User: The target is 5-formyltetrahydrofolate cyclo-ligase from Flavobacteriales. Its site spans helices, strands and loops, with a mix of charged and aromatic residues.

Target sequence: MLKAELRKKYMQQRKALSRDEAFLLSEKIFHNFITYFSPHAGQKIHIFVPIEKFNEIDTRIFIKYFLAQNIRVYVPKVVGNQLINIEVFNDSVFEMNSWGISEPVSNEDSGEVEFHYVITPLLYCDRNGNRVGYGKGFYDGLFQSISPATKKIGVNYFDPDDSIDDVWENDIPLDYLVTPTEILSFLSGFE

Starting 64-residue minibinder: DDDDRLMELAIQLSELDEKNRVKMTPTSVMDFVAKNPEAMEIKQQMQGLVGGNDEAFLAIILLH

Predicted structure:
């Protein structure tokens, strides 16, 4: 299928989930992530803040847990003409912007560019780790510049079932996909 | 329904950006929108649904 067809298909499937179903599935994704990766105190995690209007995976479950475990949490924000990473703390204040997107009130650029995990938003990810999102944006740039040791992790409600016909040569695949039922590794070797 | 329409418009703009090989930075997206009537129309429809400023628009397009 083309990326355009996949966006329409999986947006429709995402919209078909009730809020309660989406939360339950988000808890399962969270549990699978924690069990498999076992993140620990002092590690640095980059994670998106969910757009509730789009029924995105409820990463607030992840953020709350990470902060409670003394894991350092960073969320992306657009400030003026820049994409910055804001460090989040237990006392951080979040507000809805004018489009109903929750974001930290702080505009303080952490300057952090290296992470142990990057938890990546998407509409679809295939069995080769190729992701389809609303756009390519921040994550394509981030993945080109970060350490190979950083784990690039997608989260989705749905298991991969479709092929992507229009993958670009310069697309950087994810390392893992976490769903409510499984974790897929796209890492092909140890070299 | 307004949330559904917003998602559809965000996807339409993402597909237009890909077709035109737009570099996905705040500056490049805003320059593309300013120079492309179809992209500008999509952005204006999105702002008509929810209001808001360019930072909020860019957050949807770049961070999700």

How are edits to the binder judged?

Reply: Each design is compared with the incumbent, the best so far. All structures and outcomes come from computation, with nothing measured experimentally.

User: What does I60→M do?

Reply: Predicted binding is unchanged, so the start remains the incumbent. In helix 4, methionine keeps isoleucine's contacts with target F54, W99 and I101, and reaches I51 to no clear benefit.

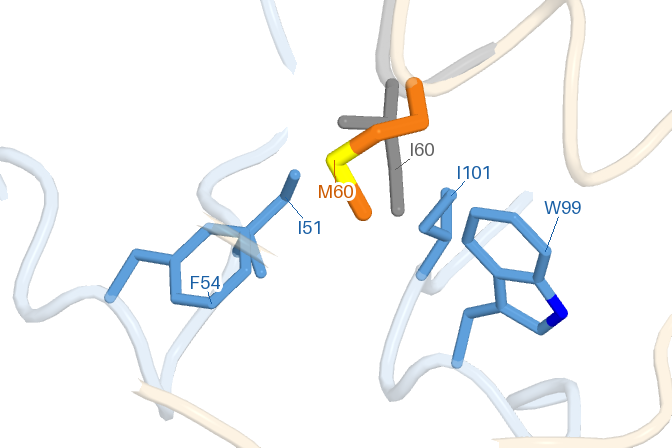
I60→M beside target I51, F54, W99 and I101, with the old side chain gray, the new orange and target residues blue. Here and below, any dashes link polar atoms that lie close in one sampled model; some don't hold up in repeat predictions, and the text doesn't count them.

User: And V50→A, in helix 3?

Reply: It is predicted to be tolerated, but is not kept. Alanine still rests against target W99, suggesting that valine's extra bulk is dispensable.

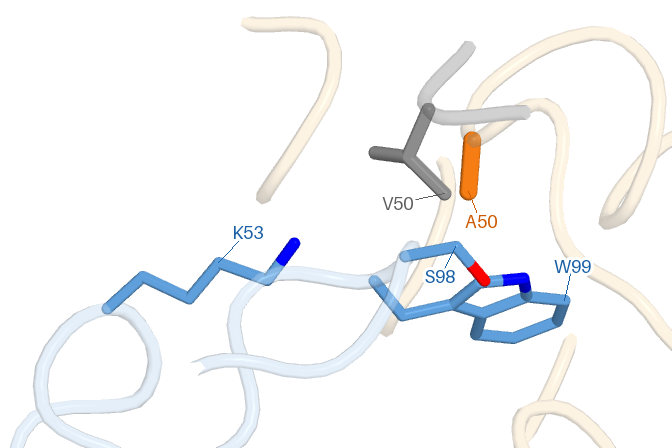
V50→A near target K53, S98 and W99.

User: What about F57→M, in helix 4?

Reply: The modelled interface holds steady, and the incumbent stays. Either hydrophobic side chain lies against target W99, so a ring seems unnecessary here.

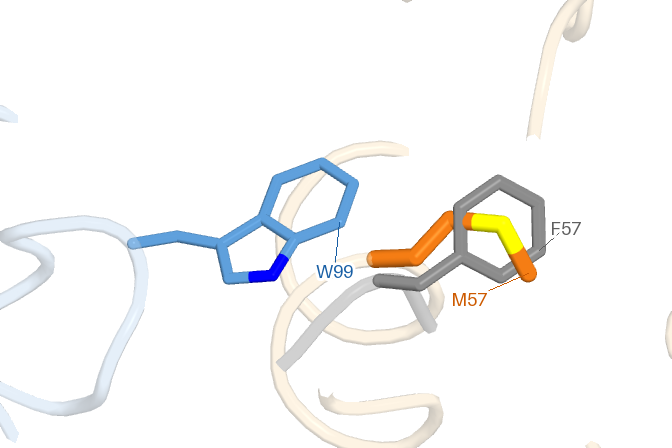
F57→M beside target W99.

User: How do L6→E and R21→Y fare together?

Reply: Predicted binding is reduced. In helix 1, position 6 trades its contact with target W99 for a salt bridge to K53, while still touching F54. Loop position 21 meets target W168 either way. Losing nonpolar cover on the tryptophan may be the cost, but neither edit is isolated.

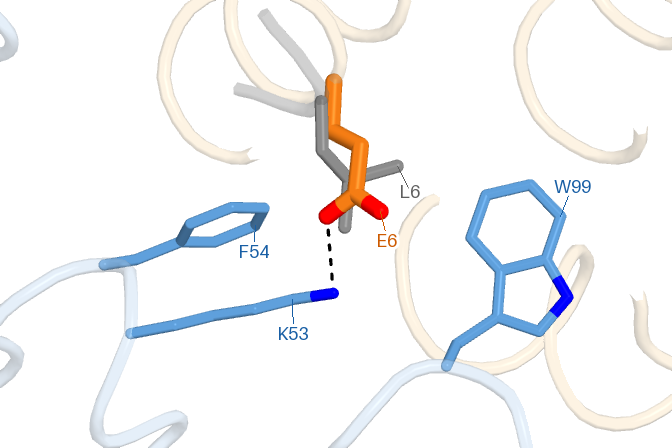
L6→E near target K53, F54 and W99.

User: What happens with L63→N, in helix 4?

Reply: The modelled interface deteriorates. Leucine nestles among target P76, K77, V78 and F138, whereas asparagine retains only P76. A polar amide probably suits this largely nonpolar pocket poorly.

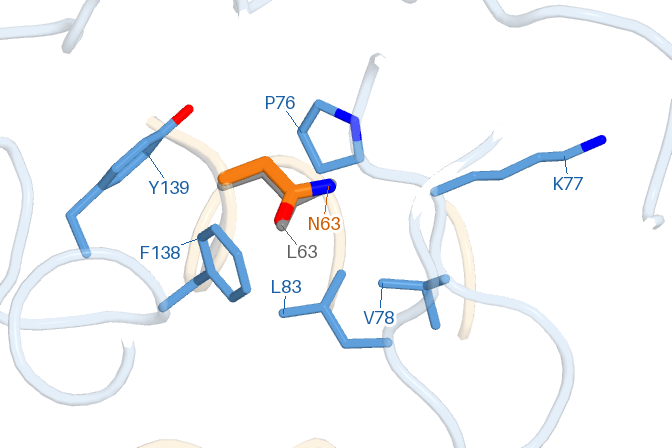
L63→N among target P76, K77, V78 and F138.

User: And F57→M with L63→F?

Reply: This design is a poorer predicted binder. Binder M57 still meets target W99, and F63 adds target L83 to leucine's contacts. Since F57→M alone is tolerated, suspicion falls on F63, whose rigid ring may fit the pocket less well.

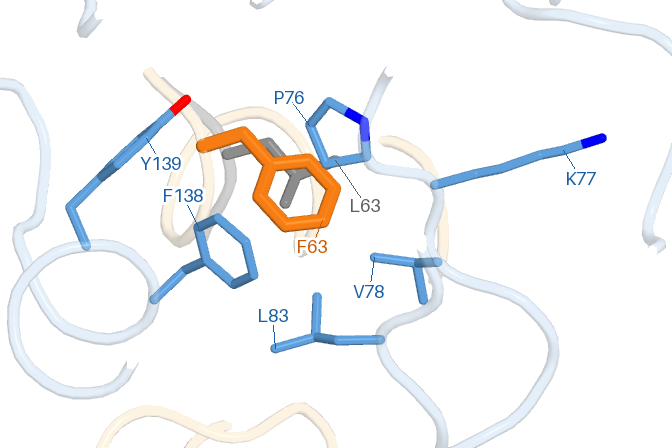
L63→F among target P76, K77, V78, L83 and F138.

User: What about L62→I, next door?

Reply: Predicted binding stays about level, and leucine remains. Both residues touch target L83 and share a backbone hydrogen bond with target F138. Isoleucine also leans on F138, without evident gain.

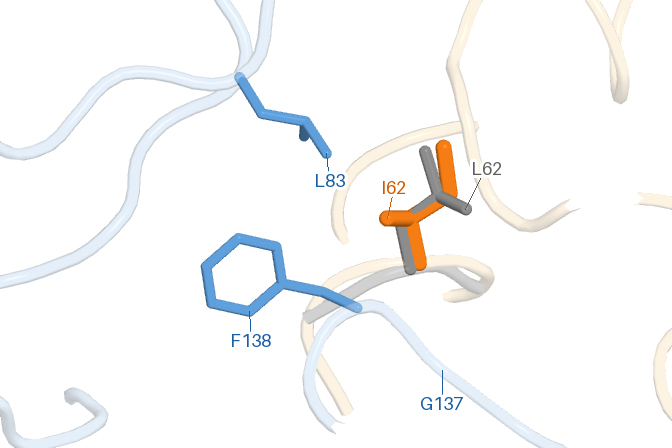
L62→I near target L83, G137 and F138.

User: What does S14→G do in helix 1?

Reply: It is predicted to boost binding, giving a new incumbent. Serine hydrogen-bonds to the backbone of target Y134 and G135, which glycine only grazes. Meanwhile, binder M7 gains contact with target Y134, and binder E8 with target M11. Removing the side chain may let the helix settle more snugly.

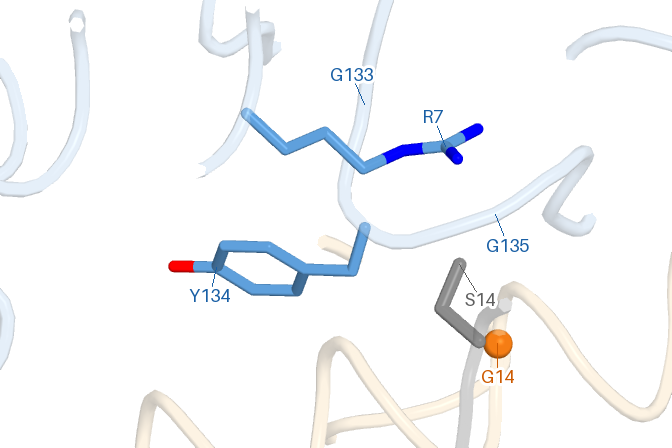
S14→G near target R7, Y134 and G135.

User: And M7→E, on the same helix?

Reply: The modelled interface improves, and the edit is kept. Glutamate preserves the packing against target M11, F54 and Y134, while adding a salt bridge to R14 and a hydrogen bond to Y134. Its carboxylate apparently finds partners that methionine cannot use.

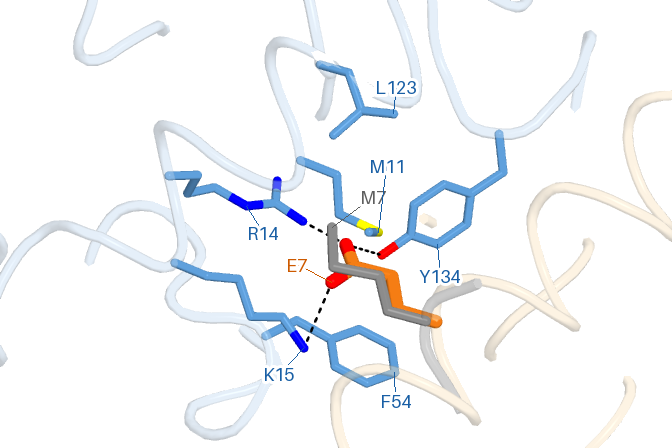
M7→E among target M11, R14, F54 and Y134.

User: How does P26→H fare in helix 2?

Reply: Predicted binding is sharply reduced. Proline sits against target N81, Q82 and L83, while histidine just brushes the first two. Proline's compact ring probably supplies both a close fit and a useful backbone shape.

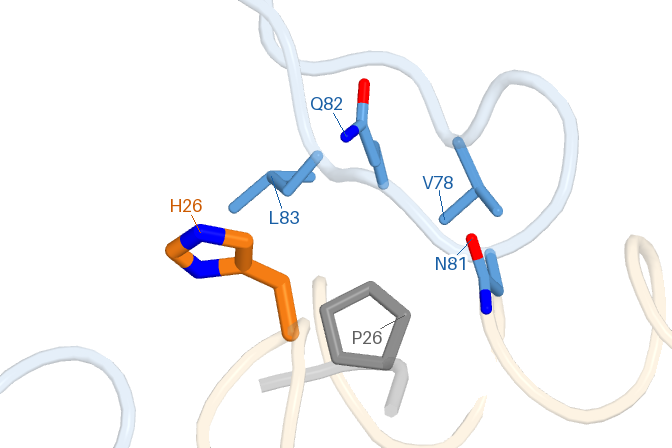
P26→H near target N81, Q82 and L83.

User: What about M46→L, in helix 3?

Reply: This is an equivalent predicted binder, so methionine stays. Both residues offer target W99 a nonpolar surface of similar size.

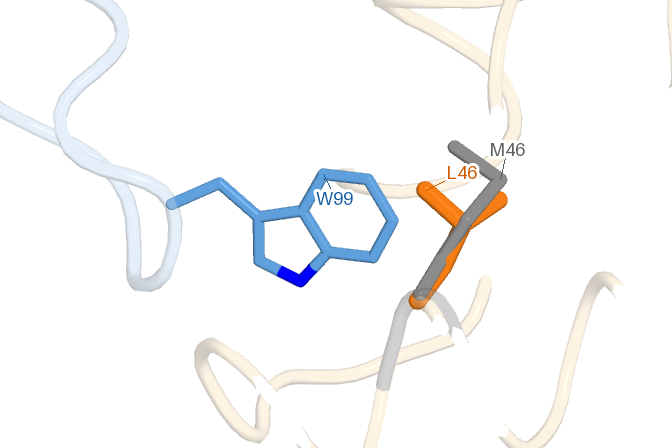
M46→L beside target W99.

User: And G14→H with I60→F?

Reply: The pair is predicted to be damaging. Unlike glycine, histidine presses on target Y134 and G135 and hydrogen-bonds to the K136 backbone, while binder F60 adds target I51. However, binder E8, A10 and E15 lose their packing. Added bulk may displace helix 1, though either edit could be responsible.

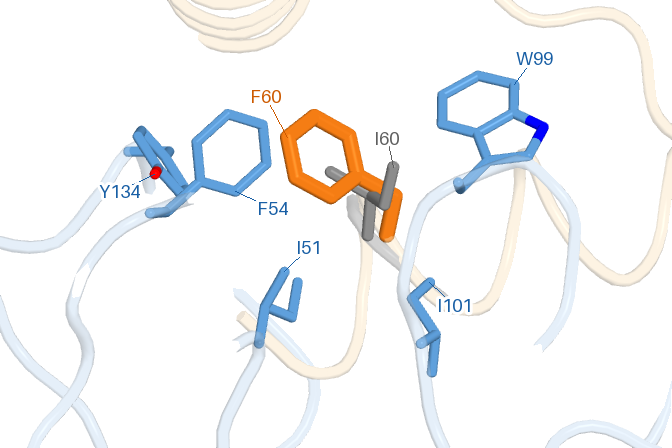
I60→F among target I51, F54, W99, I101 and Y134.

User: What comes of V50→A with N53→D?

Reply: This design is a better predicted binder and becomes the incumbent. Binder A50 keeps its contact with target W99 and adds a backbone hydrogen bond to it. Loop position 53, which previously skimmed that tryptophan, now hydrogen-bonds to target S98. V50→A alone makes little difference in the starting design, hinting at aspartate or the combination, but the background has since changed.

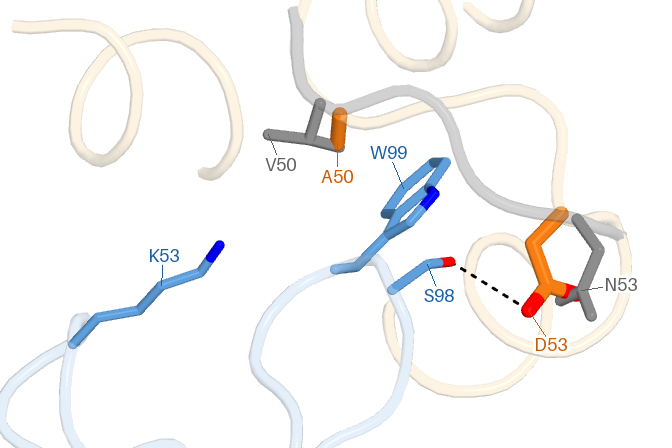
V50→A and N53→D near target K53, S98 and W99.

User: What does Q12→E do in helix 1?

Reply: Predicted binding is unchanged, and the edit is dropped. Neither side chain makes lasting contact with the target.

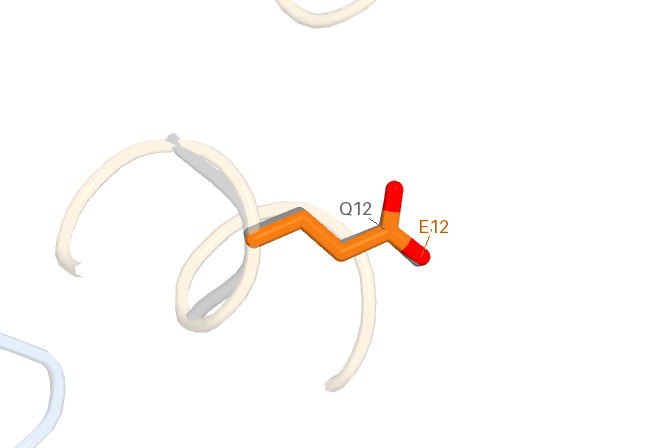
Q12→E, with no target residue close enough to draw.

User: And S28→G with G52→E?

Reply: Predicted binding is improved, and both edits carry forward. Position 28 in helix 2 has no stable target contact before or after, and loop position 52 gives up a faint touch on target W99. Among several shifts elsewhere, binder E18 gains a salt bridge to target K3. The edited residues' own contacts do not explain the result.

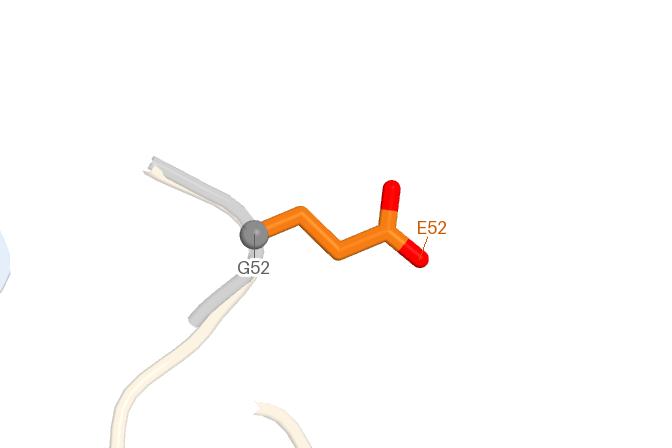
G52→E, with no target residue near enough to show.

User: How about G14→Q with A50→K?

Reply: Together they are predicted to diminish binding. Glutamine, like glycine, hardly meets target Y134 and G135. Binder K50 still touches target W99 but loses the backbone hydrogen bond and brings positive charge near target K53. Binder A10 and I60 also lose contact with target Y134. Repulsion and crowding are both plausible, and cannot be separated here.

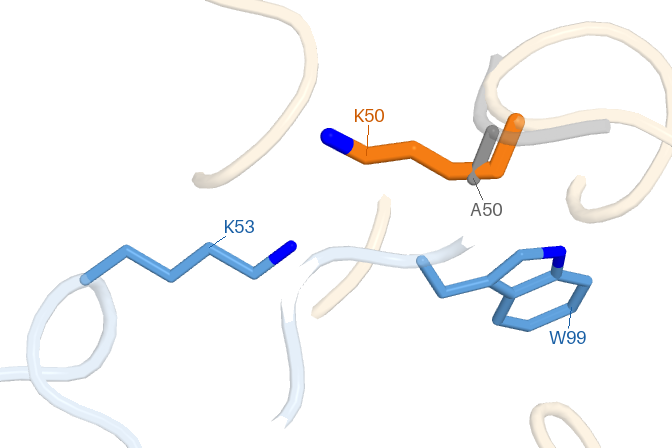
A50→K near target K53 and W99.

User: Which design is best overall?

Reply: The incumbent carrying M7→E, S14→G, S28→G, V50→A, G52→E and N53→D is a far better predicted binder than the start, with a confidently modelled interface.

Its sequence: DDDDRLEELAIQLGELDEKNRVKMTPTGVMDFVAKNPEAMEIKQQMQGLAGEDDEAFLAIILLH

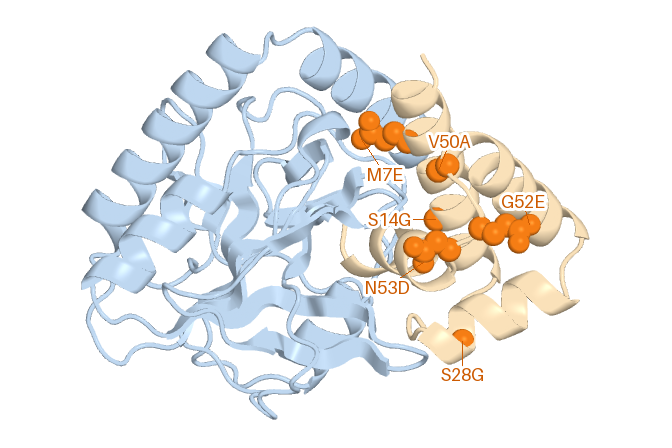
The final complex, with the target pale blue, the binder pale orange and side chains that differ from the start as orange spheres.

User: What does this target want from a binder?

Reply: The predictions favor acidic residues along helix 1, facing the target's basic side chains. Binder E7 pairs with target R14, while binder D3, D4, E15 and E18 form further salt bridges. Nonpolar I11 and a tiny residue at 14 suit the surface around target Y134.

They also favor hydrophobic cover for target W99 from binder L6, M46, A50, A56, F57 and I60, with some latitude at 46, 50, 57 and 60, and a hydrogen bond from binder D53 to target S98. Proline is preferred at binder position 26 and leucine at 63, beside an aliphatic residue at 62 whose backbone bonds to target F138.

The clearest things to avoid are histidine at 26 and asparagine, or probably phenylalanine, at 63. Paired edits also argue, less firmly, against bulk at 14, glutamate at 6 and lysine at 50.